# Shaping a nanobody against undecaprenyl-diphosphate synthase

The target was ditrans,polycis-undecaprenyl-diphosphate synthase from Pseudomonadota, an enzyme that makes the precursor of the lipid carrier used in bacterial cell wall synthesis.

Target sequence: MDGNGRWAKARHISRTLGHRKGVESAREIISACQRFNIKVLTLFAFGMENWKRPSKEVRNLFRLFYLVLRKDIARIHQDNIRLRIIGDRTIFAPALINAISDAEAMTAHNTGLVLNIAVNYSGRWDLLQAVRKVCHTHQANAMEITEAAFTEHLCLHALPEPDLFIRTGGVQRISNFMLWELAYTEFFFTPTLWPDFTSDELAGALASYAKCERRFGLTGDQLG

Starting nanobody: QVQLVESGGGLVQAGDSLRLSCAASGLTLSTYYMGWFRQAPGREREFVASIRWSTGTTYGTDSVKGRFAISRDNAKNTMYLQMNSLKPEDTAVYYCAAWRVKDDYGIVDYWGQGTQVTVSS

The predicted pose of the binder on its target:
Amino acid sequence: MDGNGRWAKARHISRTLGHRKGVESAREIISACQRFNIKVLTLFAFGMENWKRPSKEVRNLFRLFYLVLRKDIARIHQDNIRLRIIGDRTIFAPALINAISDAEAMTAHNTGLVLNIAVNYSGRWDLLQAVRKVCHTHQANAMEITEAAFTEHLCLHALPEPDLFIRTGGVQRISNFMLWELAYTEFFFTPTLWPDFTSDELAGALASYAKCERRFGLTGDQLG
Amino acid sequence: QVQLVESGGGLVQAGDSLRLSCAASGLTLSTYYMGWFRQAPGREREFVASIRWSTGTTYGTDSVKGRFAISRDNAKNTMYLQMNSLKPEDTAVYYCAAWRVKDDYGIVDYWGQGTQVTVSS
Repeated sequence: MDGNGRWAKARHISRTLGHRKGVESAREIISACQRFNIKVLTLFAFGMENWKRPSKEVRNLFRLFYLVLRKDIARIHQDNIRLRIIGDRTIFAPALINAISDAEAMTAHNTGLVLNIAVNYSGRWDLLQAVRKVCHTHQANAMEITEAAFTEHLCLHALPEPDLFIRTGGVQRISNFMLWELAYTEFFFTPTLWPDFTSDELAGALASYAKCERRFGLTGDQLG
Repeated sequence: QVQLVESGGGLVQAGDSLRLSCAASGLTLSTYYMGWFRQAPGREREFVASIRWSTGTTYGTDSVKGRFAISRDNAKNTMYLQMNSLKPEDTAVYYCAAWRVKDDYGIVDYWGQGTQVTVSS
């Protein structure tokens, strides 16, 4: 979800309004994922590198996150969506922690779309926190640490690895999102800024994914 | 220039009491919550208790309810955590924290360095 600030700057409006438009795009994409029978959607909402932004902007982003969470949770639950908030919660004030915990508890048994929202997340942080947890449980013998033992401590360990990574905003990089999980993921990069990313744009990314899968299934010679 | 300095941690036996202190400097506390968080080995930092500085109103997590009491001394800009009936599961680094009343649904603005509390069985 990249380009909210640049989208707002290009239109001579506040960054706060740009972020509000980004929320509307997220709602549309969540609804589209349900229509397309997507099983898991993960949105990268706030990365750890975003602490470089002005403190007032960061506070407004967290205020917006809290308000959107409170406003939308009933609809999310009604739509049978299982909500998970992934990232480092250790810096959140108690009211935000409680709002997250309540939302996760309300939707925990839902069986539809699994929606992960990454807030204060980075791939490097996720790996390091998993290392610390596995070392704590295997104190006496590092040689017994298996891939399975390690991966069960990753934020997304119970879910399938992602099939498709979509990056908006005209850059072609992971930007410290999921690292371990992306080993076999197809990447789709678009210059479209996140507030302009529609269900049609998503359908195009899915079509591109399906086309890549068929080409690999046939052989490279058929692509010429 | 804002500093939060914890003291009073140590090694104690199960059932004992400790009192933690947090001295605040460089901050006008009347518009802040102050609070205590803790982090046990291999676990995430978790909220323990807080106080709204201007009113003295307190809040606490269920796991310490009835055993821990938070208080403040306005004259010294110091917050306290009285920990009674300590259990081994209370073993953690305890952090002092401050956040604005206006942003109580956001993030913590200031953290201390932490003080170790170890409760042996």

The site on the target combined helical residues, including aromatic W51, F62 and Y66 and positively charged R59 and R63, with a loop running from R89 to A93. That loop led into a helix beginning with P94, A95 and L96. The nanobody approached through its third complementarity-determining region (CDR3) and part of its framework.

Residues are numbered sequentially along each chain, without an antibody numbering scheme. All structures and outcomes here came from computation, not from measurement. Each design was made from, and compared with, the current lead, initially the starting nanobody.

## CDR3 across the helix and loop

The first design carried D103→G. In the starting nanobody, D103 formed salt bridges with target R59 and R63. Predicted affinity fell, and the variant could not be placed reliably on the target. Glycine has no charged side chain and makes a loop more flexible, either of which could have contributed. The mutation was dropped.

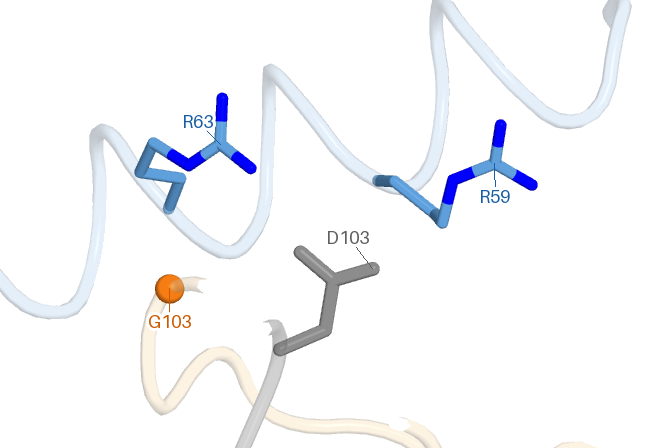
D103→G laid onto the earlier pose, with the old side chain in gray, the new residue in orange, and target R59 and R63 in blue. Dashes in these pictures mark polar contacts in a single prediction; a bond that most other predictions lack is treated as absent in the text.

I107→P + V108→Y altered neighboring CDR3 residues. I107 had rested against target W51 and F62, while the backbone of V108 hydrogen-bonded to that of target I91. This design was a far poorer predicted binder, with no dependable binding geometry, and was set aside. Proline may have distorted the loop, or tyrosine may have been too bulky; their effects could not be separated.

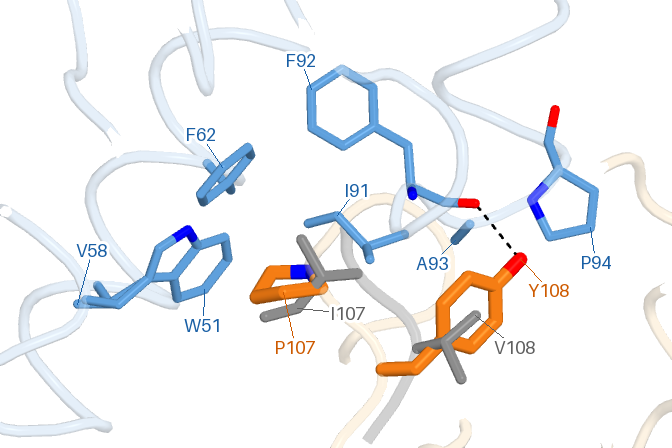
I107→P + V108→Y beside target W51, F62 and I91.

In Y105→M + D109→E, the outgoing tyrosine had hydrogen-bonded to target R63 and lain against R63 and Y66, whereas binder D109 had no lasting contact. Predicted affinity rose, and the design became the current lead. M105 lay against target Y66, and E109 made no consistent contact. Elsewhere, binder D104 gained a backbone hydrogen bond to target A95, and I107 reached target I91. A flexible methionine may have let the loop settle differently, although neither mutation could be credited alone.

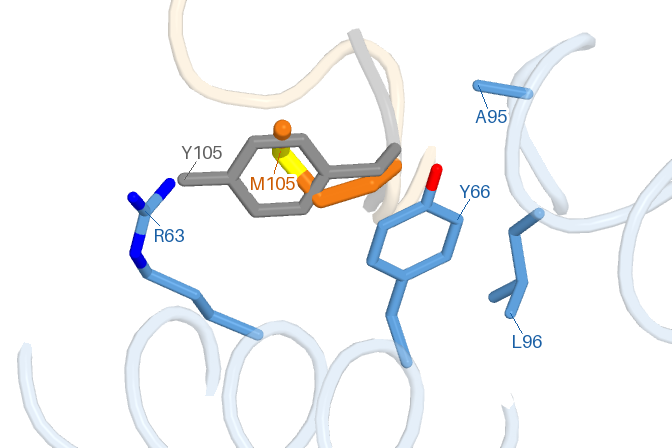
Y105→M with target R63, Y66, A95 and L96.

Y59→E + G106→S paired a CDR2 mutation with one in CDR3. Binder Y59 had no stable contact with the target, and G106 made a backbone hydrogen bond to target A93. The design was predicted to bind more tightly, and both mutations were carried forward. S106 kept the A93 bond and added a hydrogen bond to the backbone of target R59. Binder K102 gained a backbone hydrogen bond to target R63, and I107 now touched target R59. Since binder E59 still did not engage the target, serine seemed the likelier contributor, its small hydroxyl-bearing side chain helping to link the target's helix and loop.

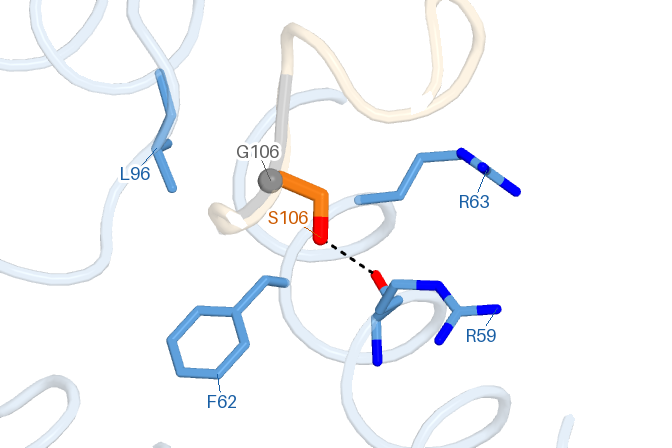
G106→S among target R59, F62, R63 and L96.

## The surface around target R59, R63 and Y66

The next design was M105→Y + E109→P. In the current lead, M105 contacted target R63 and Y66, and E109 only grazed target R59. Predicted affinity fell sharply, so the lead stood. Y105 lay against target Y66 and A95 without its original hydrogen bond to R63, P109 made no sustained contact, and binder W99 lost its contact with target A93. Proline may have strained the base of CDR3, though the return of tyrosine could also have mattered.

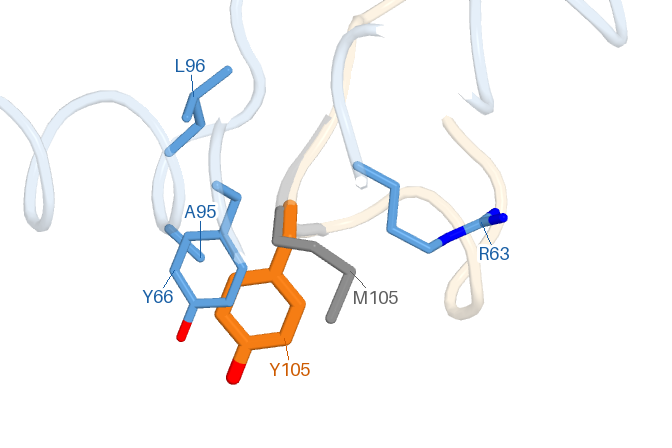
M105→Y near target R63, Y66 and A95.

D103→W put a large aromatic group in place of the aspartate paired with target R59 and R63. The result was a much poorer predicted binder and was not kept. No convincing complex emerged. As with glycine, the likely cost was the loss of a negative charge facing the arginines, which added bulk apparently could not offset.

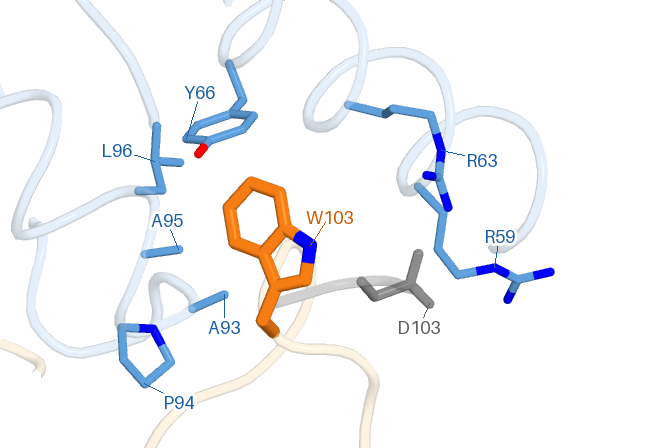
D103→W with target R59, R63, Y66 and A95.

S106→Y + E109→I replaced the serine that linked target R59 and A93, along with the glutamate that brushed R59. The design was predicted to bind far more weakly and was discarded. Y106 retained the A93 backbone bond and contacted target F62, R63, Y66, A95 and L96, but the serine's bond to R59 was gone. Binder D104 took over the R59 salt bridge from D103, and K102 lost its bond to target R63. The ring probably rearranged the surrounding polar network, so its extra packing need not have meant a better fit. A contribution from I109 remained possible.

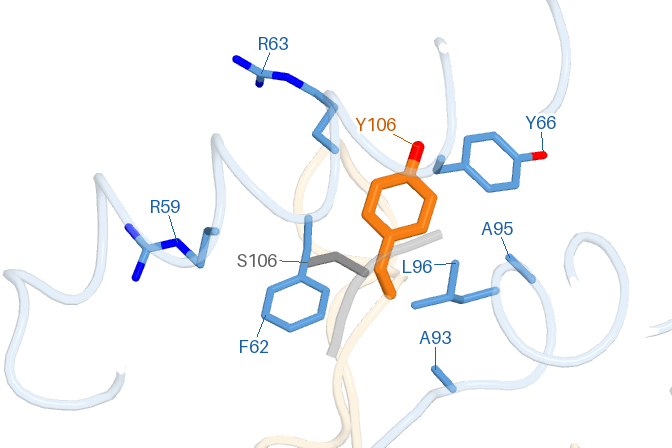
S106→Y amid target R59, F62, R63, Y66 and L96.

## Backbone pairing along target I91 to L96

V108→K changed a residue that paired with the backbone of target I91 and touched A93. Predicted affinity dropped steeply, no reliable pose was found, and valine stayed. Lysine can make the same backbone bond in principle, which suggested that its long, charged side chain was ill suited to this nonpolar stretch.

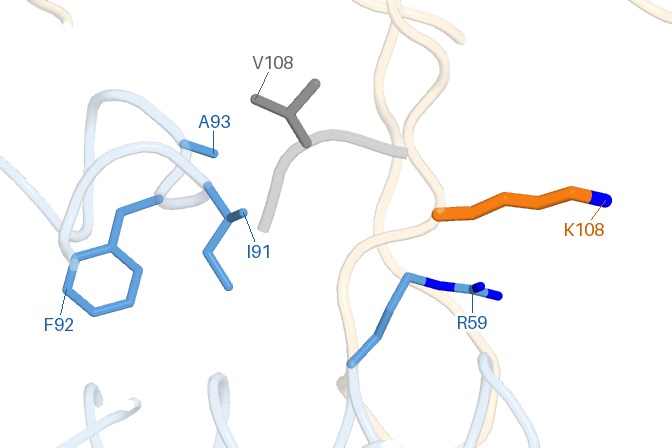
V108→K laid onto the earlier pose beside target R59, I91, F92 and A93.

D104→N removed a charge with little change in shape. Binder D104 had made backbone hydrogen bonds to target A95 and L96 and rested on A95. This was a better predicted binder and became the current lead. N104 retained only the backbone bond to A95, so the contacts did not explain the gain.

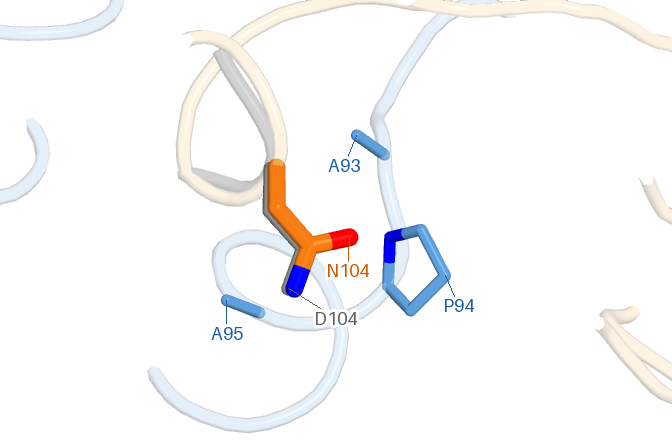
D104→N next to target A93, P94 and A95.

R100→Y + V108→Y removed a binder arginine lying near the like charge of target R59, together with the valine that bonded to and leaned on target I91. Predicted binding was far weaker, and the lead was unchanged. The variant had no well-defined pose. Any relief of repulsion was evidently insufficient, and the earlier results with tyrosine and lysine at 108 hinted that this position had little tolerance for larger side chains.

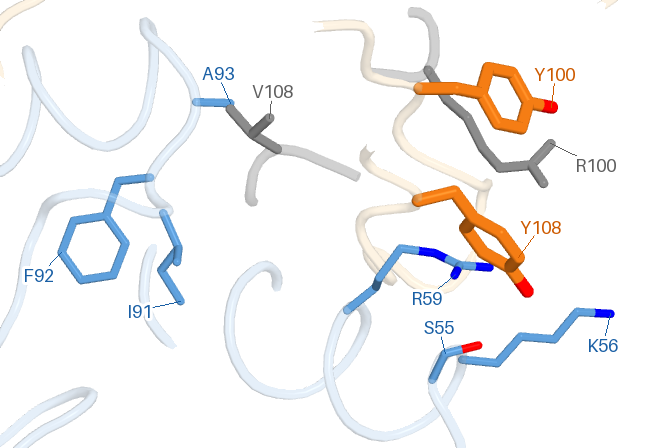
R100→Y + V108→Y overlaid on the earlier pose with target K56, R59, I91 and A93.

## The hydrophobic patch at target W51 and F62

D103→E + I107→S lengthened the acid facing target R59 and R63 and shortened the residue nestled against target W51, R59, F62 and I91. A large fall in predicted affinity ruled the design out, and its placement was uncertain. Serine probably left the hydrophobic patch poorly covered. Glutamate kept the charge but may have mispositioned it; that mutation was not tested alone.

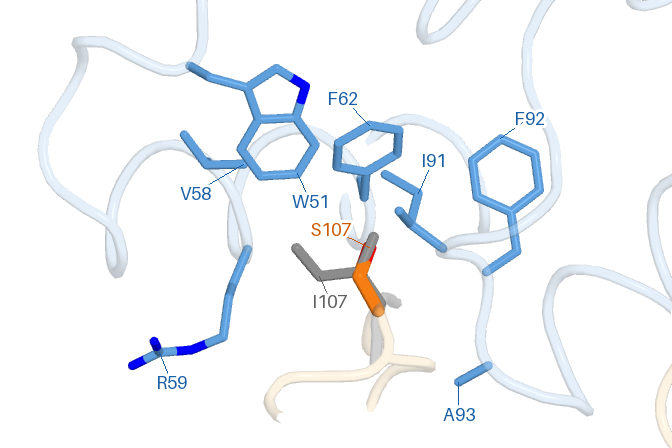
I107→S superimposed on the earlier pose near target W51, R59, F62 and I91.

In R100→S + I107→E, the same isoleucine was replaced along with the arginine near target R59. The design was predicted to bind much more weakly, gave no trustworthy complex, and was dropped. Burying a carboxylate against aromatic and aliphatic groups is costly, making E107 a plausible cause, although S100 could have shared in the loss.

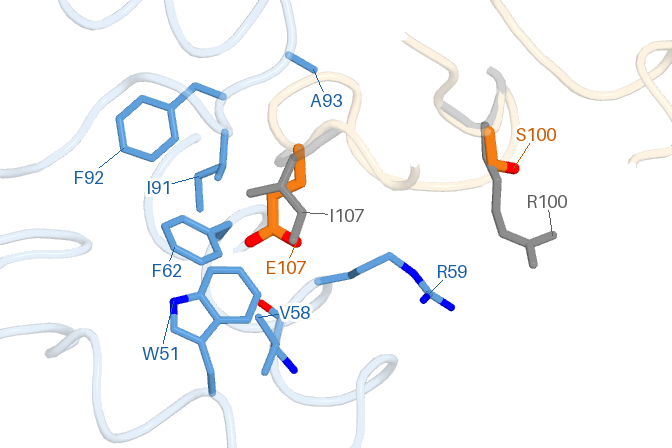
R100→S + I107→E laid onto the earlier pose with target W51, R59, F62 and I91.

## Polar contacts around the target arginines

N104→D + S106→D placed acids at positions that had hydrogen-bonded to target A95 (from N104) and to R59 and A93 (from S106). Predicted affinity fell a long way, and neither mutation was retained. No pose could be assigned with confidence. Restoring D104 undid an earlier gain, but the size of the loss suggested a further cost from D106. Unlike serine, a charged aspartate side chain cannot donate a hydrogen bond to a backbone carbonyl.

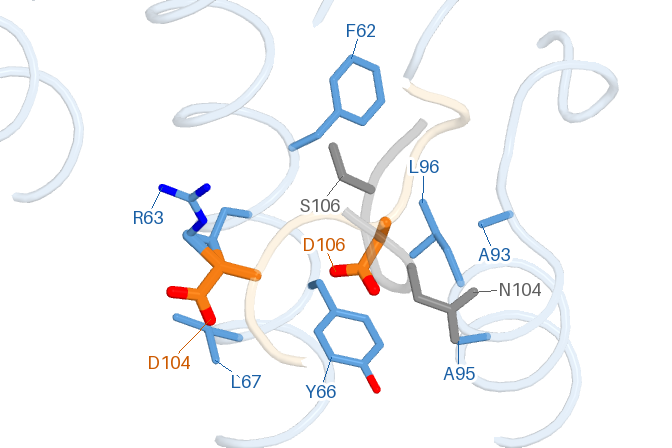
N104→D + S106→D with target F62, R63, Y66, A93 and A95.

R100→N + S106→A removed the positive charge near target R59 and the hydroxyl bonded to that residue's backbone. The design was a poorer predicted binder, and the lead was kept. N100 had no persistent contact, A106 held only the backbone bond to target A93, and binder W99 no longer touched A93. The result was consistent with a useful serine hydroxyl, though it did not isolate that effect.

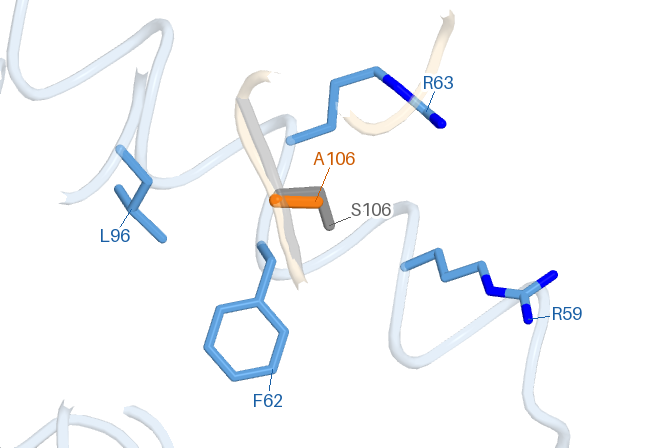
S106→A beside target R59, F62, R63 and L96.

R100→K + D103→G kept a positive charge near target R59 while removing the aspartate that bridged R59 and R63. Predicted affinity was far lower, no credible pose was found, and the design was rejected. Loss of the salt bridges probably contributed, as D103→G alone had been unfavorable. The larger fall here could have reflected the lysine or the changed background.

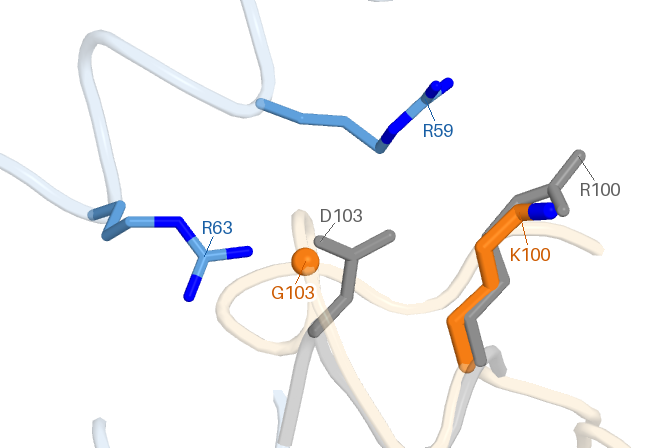
R100→K + D103→G overlaid on the earlier pose with target R59 and R63.

## The interface as a whole

The best design carried Y59→E + D104→N + Y105→M + G106→S + D109→E and was predicted to bind far more tightly than the starting nanobody, with a confidently modelled interface.

Final sequence: QVQLVESGGGLVQAGDSLRLSCAASGLTLSTYYMGWFRQAPGREREFVASIRWSTGTTEGTDSVKGRFAISRDNAKNTMYLQMNSLKPEDTAVYYCAAWRVKDNMSIVEYWGQGTQVTVSS

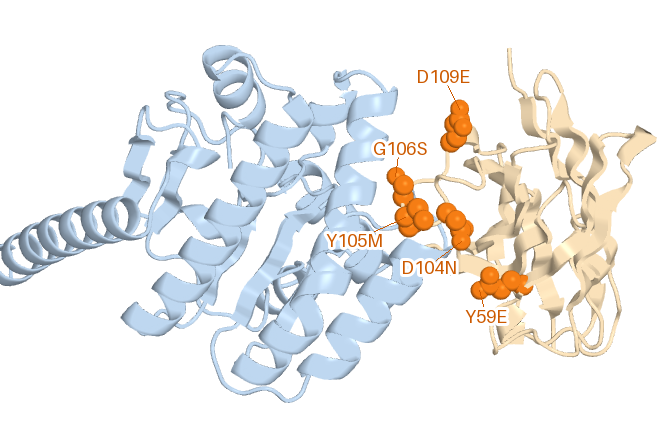
The final complex, with the target in pale blue, the binder in pale orange, and side chains that differ from the start as orange spheres.

The predictions favored a CDR3 that combined charge pairing, hydrophobic packing and backbone hydrogen bonds. On the binder, that meant aspartate at 103 facing target R59 and R63, hydrophobic isoleucine at 107 covering target W51, F62 and I91, and compact valine at 108 along target I91. Neutral asparagine was preferred to aspartate at 104. A small hydrogen-bond donor, serine, at 106 and a flexible methionine at 105 were also favored, though both entered with other mutations. Binder R45 and W111 against target T90, and F47 and W99 against target P94, supported the interface but were never varied.

The predictions argued against removing the acid at 103, putting polar residues or proline at 107, or adding bulk or charge at 106 or 108. Designs with proline or isoleucine at 109, or with R100 replaced, also fared worse, but always alongside another mutation, so those positions remained less well understood.